Nanobody variants against a response regulatory domain

The site on this response regulatory domain-containing protein from Actinomycetota posed a mixed chemical problem. Small nonpolar side chains lay among aspartates and exposed backbone, so a binder had to cover greasy surface without leaving buried polar groups unpaired. All structures and binding outcomes here came from computation, not experiment.

Target sequence: MGAMSDVVKHESGDVSVRKARILLYSDDRNVREKVRFAVGPTTHGQPIEWTETATHAAVTERLDNGTFDLVILDGEAAKVGGMAVARQMKHELYACPPILLLVGRPGDAWLATWSEADAAVSHPLDPFVVRDAVDSFFAPATA

Starting nanobody: QVQLQESGGGLVQPGGSLRLSCAASGTFFDYGVMGWYRQAPGKERELVASITFNGRTNYAESVEGRFTISRDNVKNTLYLQMNSLKPEDTAMYYCRDTLTGSWGQGTQVTVSS

Co-folded model of the target and the binder:
């Protein structure tokens, strides 16, 4: 039994690949699942750390306690829509992360400007469109 | 319905420059992320650059510092200024609107000495 306590731990503290931190808000689990499935575990090979929220209160708590590289808000959320959440974020955060809004149809996309979101994708969610929209917020590494 | 029409491709020597244009017509699409993508022979289509309506840009590492994406909101036209072109930039270049997922038909860029 080796008592080699002099060996320092080597697995932690290594500055390795930083994960893309994405906050996803929708009160509808199916919407959240569709988005996560469409985008998958990486963006341009960078691992994604997903934080899913189903309520406005949870969004607020996560934004108060962490930083995110992208926030995806479902504008069709039943109780508090993503547009109201986006406006609150822009009013309360000094360095608001980019906001991708899911709108009910293409004709509602002007509401992204009203809510101060950075871009929109329309329902119904096409997985290739959703993936490409999310990927467009992150820099691809060299091929 | 939106229609996207790319133009400005062509044959250019290494170190040269080209400016690609993507004209949008039909239904108004200012609110998606607009992007340039490229596909080289035998490779998958890849994002080159993107711009949001409010001017937030993102670039692939392979083109950063050489390419500039821009947007003219009056003309509803997306641009890609490509400087210091290299043979590895040879590809079909496409523009895309991610609000509805529309693609243009592509314009060929060939960089050859």
């Amino acid at each position: 039994m080796g008592a080699m306590s002099d060996v320092v731990k080597h697995e932690s503290g290594d500055v390795s690949v930083r994960k893309a931190r994405i906050l996803l808000y929708s009160d509808d689990r199916n919407v959240r699942e569709k988005v996560r499935f469409a985008v998958g575990p990486t963006t341009h090979g960078q691992p994604i750390e997903w934080t899913e929220t189903a309520t406005h209160a949870a969004v607020t708590e996560r934004l108060d306690n962490g930083t995110f590289d992208l926030v995806i808000l479902d504008g069709e959320a039943a109780k508090v829509g993503g547009m109201a959440v986006a406006r609150q974020m822009k009013h309360e955060l000094y360095a608001c992360p980019p906001i991708l809004l899911l709108v009910g149809r293409p004709g509602d996309a002007w509401l992204a400007t009203w809510s101060e979101a950075d871009a929109a994708v329309s329902h119904p969610l096409d997985p290739f469109v959703v993936r490409d929209a999310v990927d467009s917020f992150f820099a691809p590494a060299t091929a | 319905q939106v229609q996207l029409q790319e133009s400005g491709g062509g044959l250019v020597q290494p170190g040269g420059s080209l400016r690609l244009s993507c004209a949008a017509s039909g239904t108004f699409f200012d609110y998606g992320v607009m992007g340039w993508y490229r596909q080289a022979p035998g490779k998958e289509r890849e994002l080159v650059a993107s711009i949001t309506f409010n001017g937030r840009t993102n670039y692939a590492e392979s083109v950063e510092g050489r390419f500039t994406i821009s947007r003219d909101n009056v003309k509803n036209t997306l641009y890609l200024q490509m400087n210091s072109l290299k043979p590895e930039d040879t590809a079909m270049y496409y523009c895309r609107d991610t609000l509805t997922g529309s693609w243009g038909q592509g314009t060929q860029v060939t960089v050859s000495s």

Numbering ran sequentially along each chain, not by an antibody scheme. Each variant was built on the baseline, the best design so far, and compared with it.

The first variant was S50V+N54L+R96Y. In the binder's CDR2, Ser50 had hydrogen-bonded to the backbone of target Ser136, and Asn54 to target Asp118, while CDR3 Arg96 formed a salt bridge with target Asp132. Predicted affinity fell sharply. No reliable pose emerged; removing these polar partners together was a plausible cause.

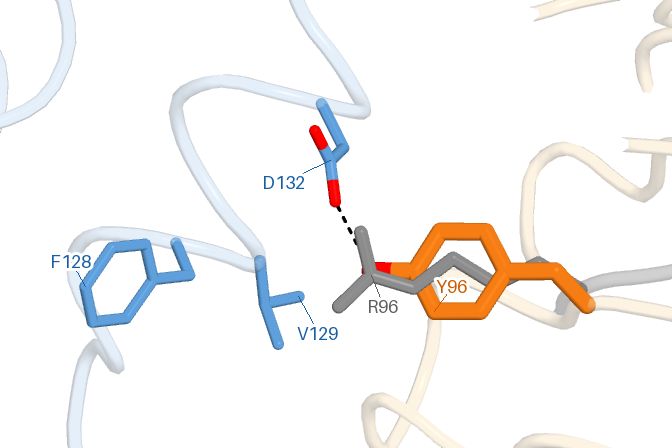
R96Y near target Phe128, Val129 and Asp132, with the old side chain gray, the new one orange and target residues blue. Here and below, any dashes link polar atoms that lie close in one sampled model; the discussion ignores those that don't recur across predictions.

Y31F+R56Y+T98D touched every CDR. Binder Tyr31 had rested against target Ala109 and Trp110 and paired its backbone with Ala120. Binder Arg56 had met target Pro98 and formed a salt bridge with Asp118, and binder Thr98 lay against target Ala133. The variant was inferior by the score. Its placement was uncertain, but losing a positive charge and adding a negative one probably suited this acidic surface poorly.

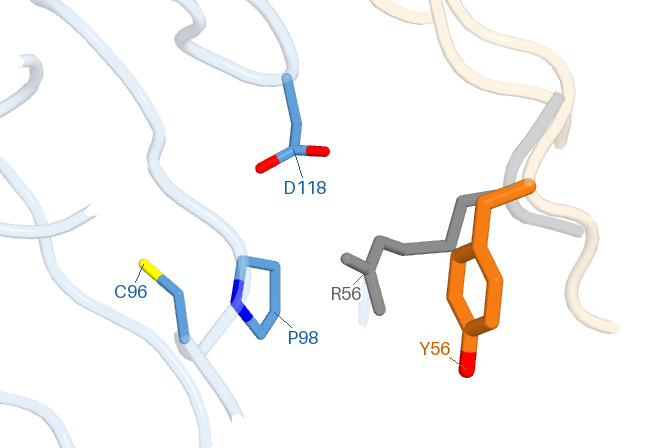
R56Y laid onto the baseline pose, with target Cys96, Pro98 and Asp118.

In T52A+F53L+T100I, CDR2 Thr52 had sat against target Asp118 and Phe137. Its neighbor Phe53 had only grazed target Thr113 and Asp118, as CDR3 Thr100 did target Val129. The predicted effect was strongly negative. Without a dependable complex, the loss could not be traced to any one mutation.

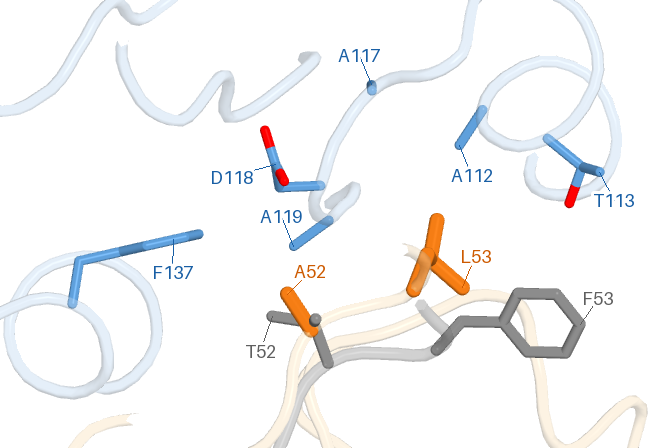
F53L and T52A with target Ala112, Thr113, Asp118 and Phe137.

G101N added a side chain in CDR3, where the glycine had just brushed target Val129. Predicted affinity rose, and this became the baseline. Binder Asn101 now lay against Val129, and framework Glu61 gained a hydrogen bond to the backbone of target Thr142. Fuller coverage of the valine probably helped, perhaps along with a small settling of the whole nanobody.

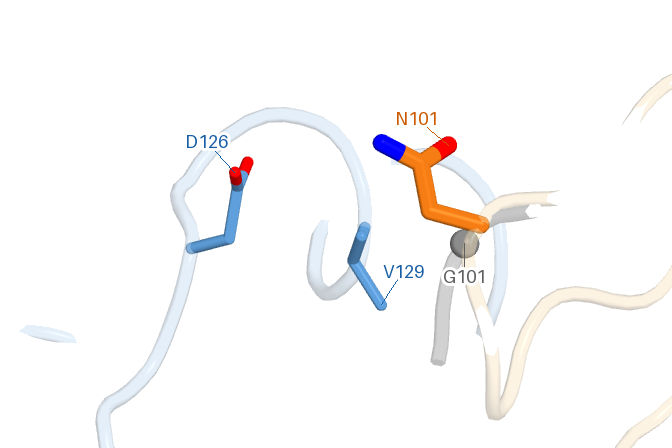
G101N with target Asp126 and Val129.

Next came F29Y+Y31F+T98S. CDR1 Phe29 had skimmed target Pro106 and Gly107, binder Tyr31 still met target Ala109, Trp110 and Ala120, and in this baseline binder Thr98 leaned on target Asp132. The combination was predicted to destabilize the complex greatly. No trustworthy pose was available to explain why such conservative changes cost so much.

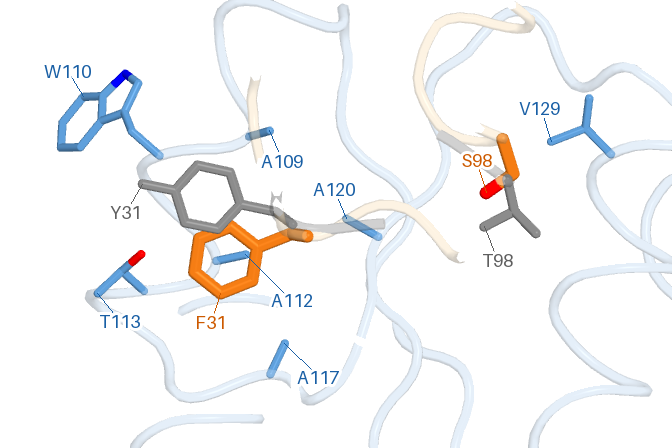
Y31F and T98S with target Ala109, Trp110, Thr113, Ala120 and Val129.

F28Y+Y31F+T98S joined the same mutations at binder positions 31 and 98 to one at CDR1 Phe28, which had no persistent target contact. It was far inferior by the score, and its binding mode was unresolved. Suspicion fell on the shared pair, which removed the tyrosine hydroxyl and the threonine methyl, though their effects were not separated.

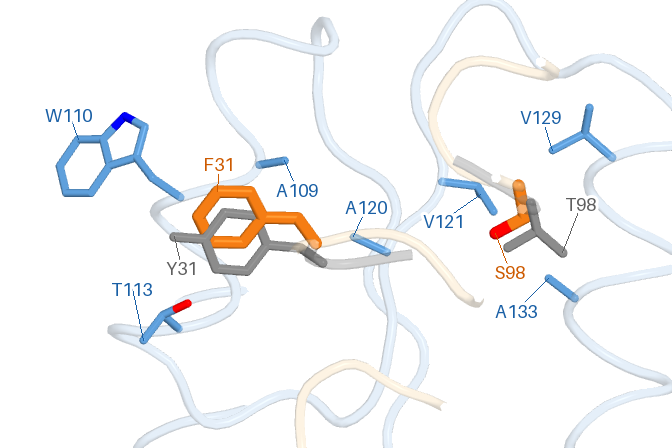
Y31F and T98S with target Ala109, Trp110, Val121, Val129 and Ala133.

N58Q lengthened a CDR2 amide that had hydrogen-bonded to the backbone of target Ser136 and Phe138 and rested against Phe138. Predicted affinity fell. Binder Gln58 bonded instead to the backbone of target Phe137 and contacted both phenylalanines. The extra methylene seemed to shift the amide to a less favorable register, at least in this background.

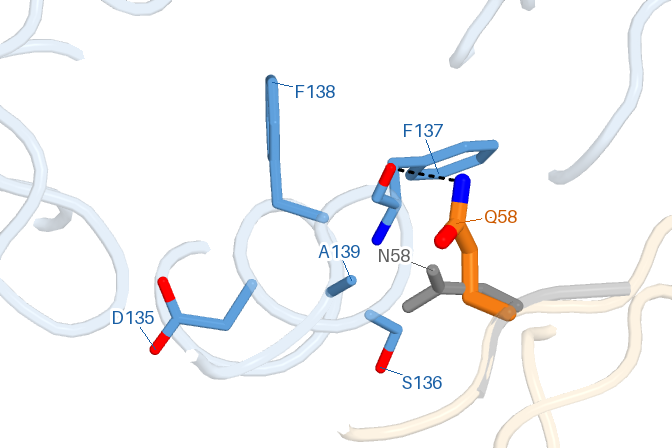
N58Q beside target Asp135 through Ala139.

S50G+N54K+Y59W altered CDR2, where Ser50 and Asn54 had bonded to target Ser136 and Asp118, respectively, and binder Tyr59 had lightly touched target Ala139 and Pro140. The predicted effect was large and negative. The nanobody could not be placed with confidence, and any attraction between the new lysine and Asp118 apparently did not compensate.

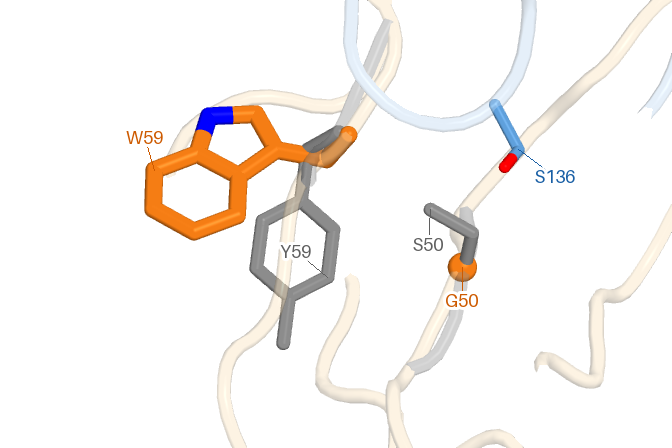
S50G and Y59W laid onto the baseline pose, with target Ser136.

F29Y+F53P+Y59I changed the binder's peripheral Phe29 and Tyr59 along with Phe53, which in this baseline covered target Ala112, Thr113, Asp118 and Ala119. Predicted affinity fell steeply, and no clear pose remained. Proline lacks a backbone NH and restricts the chain, so it may have distorted CDR2, but it was not tested alone.

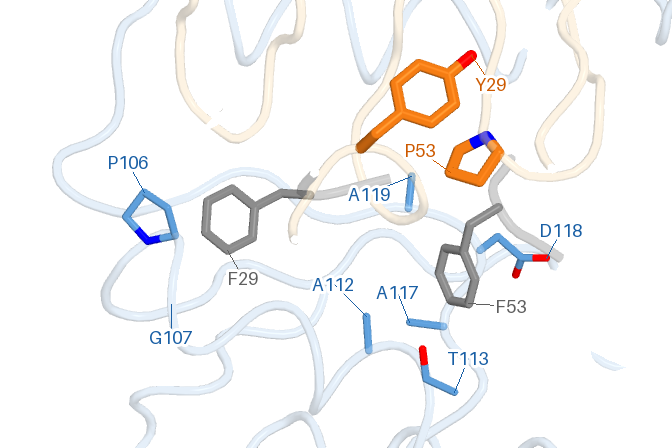
F53P and F29Y with target Pro106, Gly107, Thr113 and Asp118.

S50G, now by itself, removed the binder side chain that had nestled against target Ser136 and bonded to its backbone. This was predicted to destabilize the complex severely. The bound geometry was uncertain; the missing hydroxyl and glycine's added flexibility were both possible causes. This mutation could have accounted for the loss in S50G+N54K+Y59W.

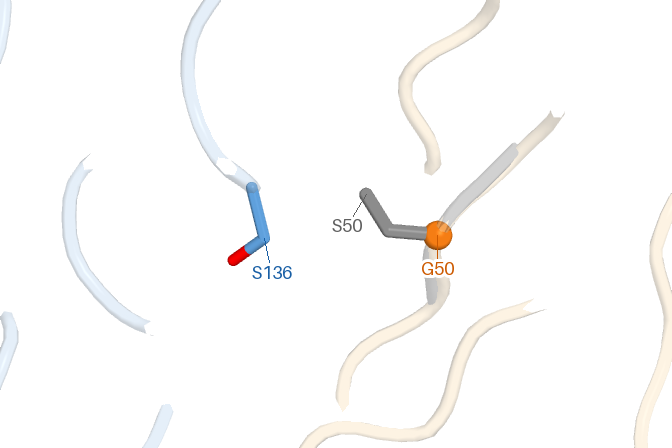
S50G laid onto the baseline pose, with target Ser136.

V33I added a carbon to a CDR1 side chain seated against target Ser136 and Phe137. By the score, the result was far inferior. Binder Ile33 met target Ala119 and Ala133 instead. Although binder Phe28 reached target Gly107, the bonds from binder Tyr31 to target Ala120 and binder Glu61 to target Thr142 disappeared. The space seemed too tight to accept isoleucine without shifting the interface.

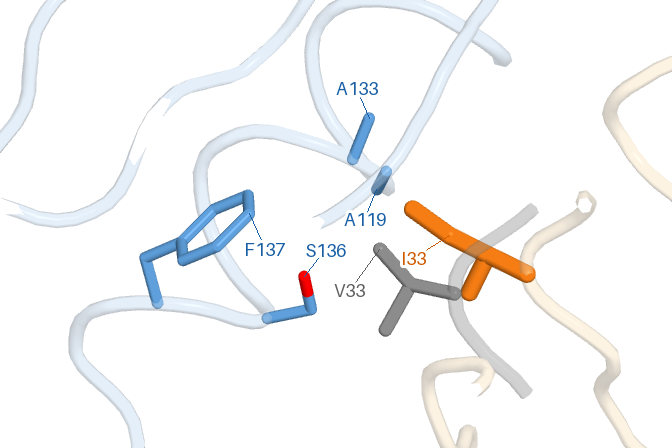
V33I with target Ala119, Ala133, Ser136 and Phe137.

D30N+Y31F+T98S neutralized CDR1 Asp30, which had no lasting target contact, and again changed the binder residues facing target Trp110 and Asp132. Predicted affinity fell a long way, with no credible pose. Every variant carrying Y31F+T98S had now lost heavily whatever its other mutation, strengthening the case against the pair.

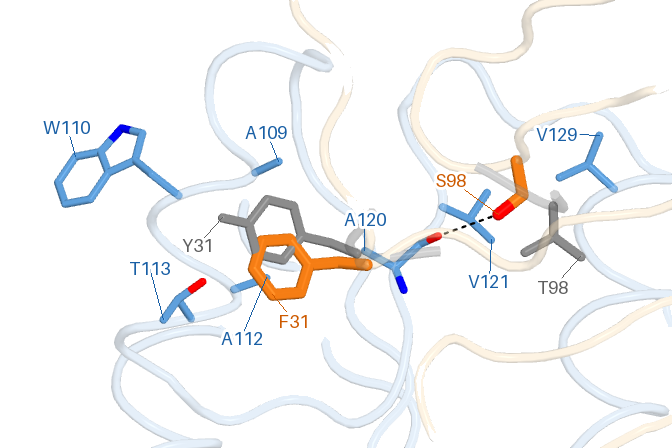
Y31F and T98S with target Ala109, Trp110, Ala120, Val121 and Val129.

In F53I+N58Q+L99W, binder Phe53 had covered the target patch around Thr113 and Asp118, binder Asn58 had bonded to target Ser136 and Phe138, and CDR3 Leu99 had touched target Ala109 and Val121. The variant was far superior by the score and became the baseline, retaining G101N.

Binder Trp99 spread across target Val103, Pro106, Ala109, Ala120, Val121 and Ser122. Binder Ile53 lay against target Asp118 and formed a backbone-to-backbone hydrogen bond with it, while binder Gln58 again bonded to the backbone of target Phe137. The broad indole plausibly filled a largely nonpolar patch that leucine had only partly covered. Since N58Q alone had been unfavorable, the gain probably came from L99W, F53I or the combination, but no variant isolated it.

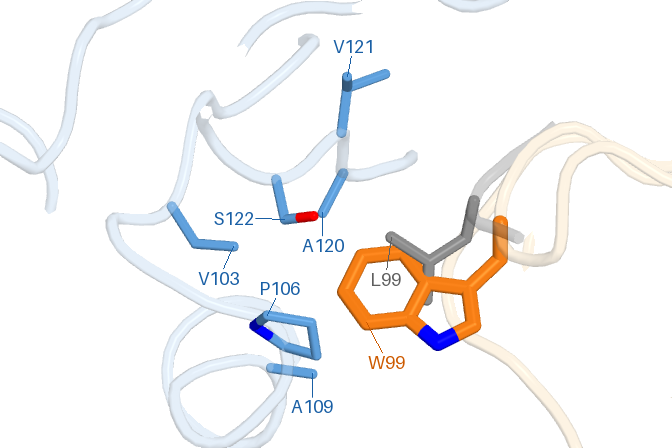
L99W with target Val103, Pro106, Ala109, Ala120, Val121 and Ser122.

Y59Q replaced the CDR2 ring that had grazed target Ala139 and Pro140. Predicted affinity was essentially unchanged, and the mutation was not kept. Glutamine made the same faint contacts, suggesting that the ring contributed little. The backbone bond from binder Ile53 to target Asp118 vanished without evident cost.

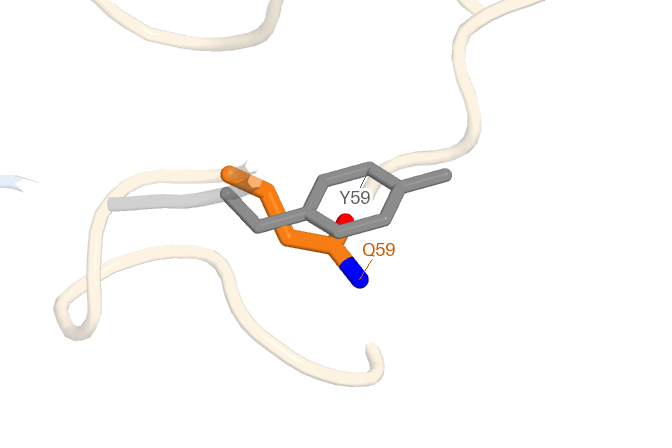
Y59Q, with no target residue close enough to be drawn.

Y31R put a charge where the CDR1 tyrosine had leaned on target Ala109 and paired with the backbone of Ala120. The predicted effect was strongly negative. Arginine kept both interactions, and binder Arg56 was no longer close to the like charge of target Lys90, so the contacts did not explain the loss. The cost of partly burying a charge was one possibility.

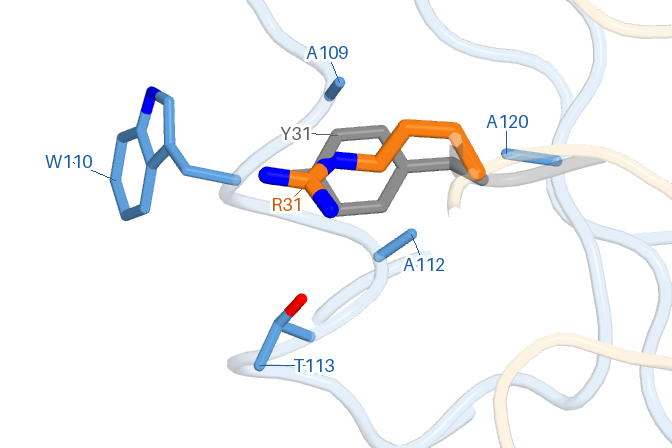
Y31R with target Ala109, Trp110, Ala112, Thr113 and Ala120.

S50N enlarged the CDR2 residue bonded to the backbone of target Ser136. It was predicted to destabilize the complex greatly. Asparagine preserved that bond, and binder Tyr31 gained one to target Thr113. However, binder Val33 lost target Phe137, and the backbone bonds from binder Ile53 and Glu61 to target Asp118 and Pro140, respectively, broke. Taken with the glycine and valine variants, this suggested that position 50 needed both small size and polarity.

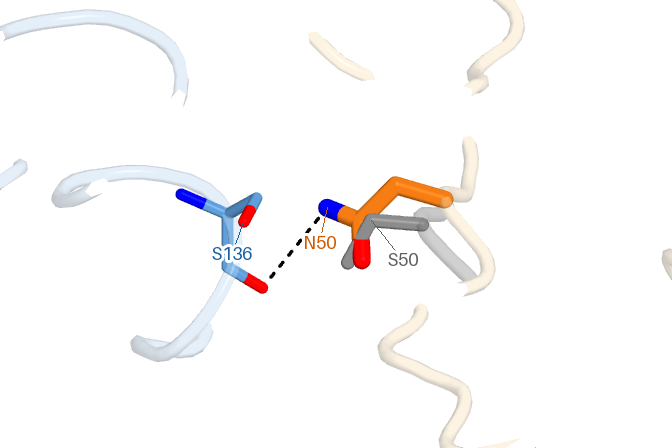
S50N with target Ser136.

G32I introduced a branched side chain into CDR1, where glycine had scarcely reached target Ala119 and Ala120. Predicted affinity fell sharply, and no convincing pose was found. There may have been no room for isoleucine, or the loop may have needed a backbone shape that glycine adopts more easily.

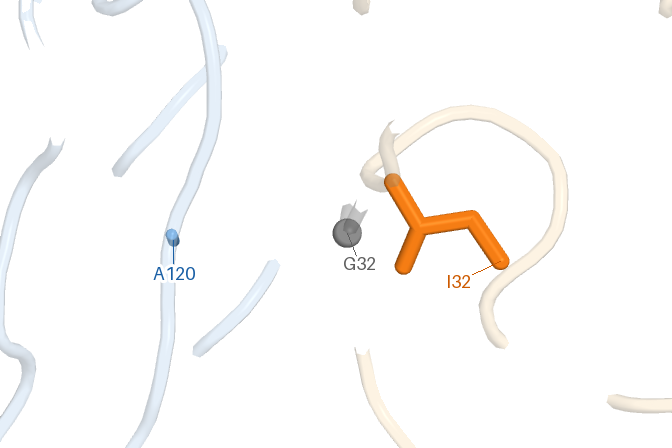
G32I with target Ala120.

The best design overall was F53I+N58Q+L99W+G101N. It was far superior to the start by the score, and its interface was modelled with confidence.

Final sequence: QVQLQESGGGLVQPGGSLRLSCAASGTFFDYGVMGWYRQAPGKERELVASITINGRTQYAESVEGRFTISRDNVKNTLYLQMNSLKPEDTAMYYCRDTWTNSWGQGTQVTVSS

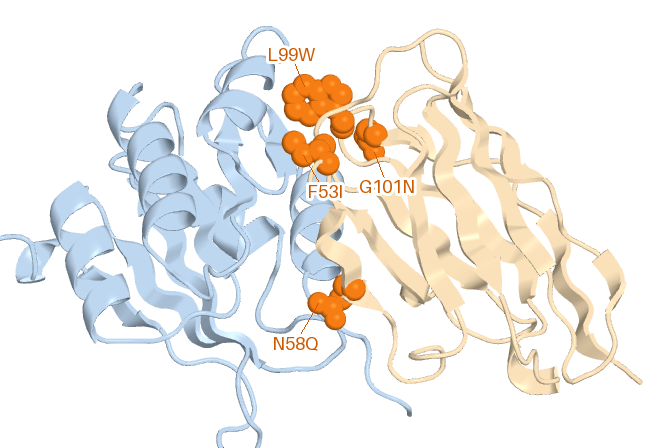
The whole final complex, with the target pale blue, the binder pale orange and side chains that differ from the start as orange spheres.

The predictions favored a binder that added bulk in CDR3: a broad aromatic, Trp99, over the target's nonpolar patch around Val103 and Val121, and Asn101 against target Val129. Trp99 was favored in company with binder Ile53 and Gln58. Near target Ser136 and Phe137, they favored a close fit from the binder's small polar Ser50 and compact Val33, with Gly32 and aromatic Tyr31 beside target Ala120.

The preferred model also kept polar and positive partners for the target's acids, with binder Thr52, Asn54 and Arg56 at Asp118 and binder Arg96 at Asp132, although these were only mutated in combinations. Framework Leu47, Ala60 and Glu61 held the target loop around Pro140, while binder position 59 tolerated glutamine. The predictions argued against resizing binder Ser50, enlarging Gly32 or Val33, placing arginine at 31, combining Y31F with T98S, and, less certainly, putting proline at 53 or stripping the aspartates of their partners.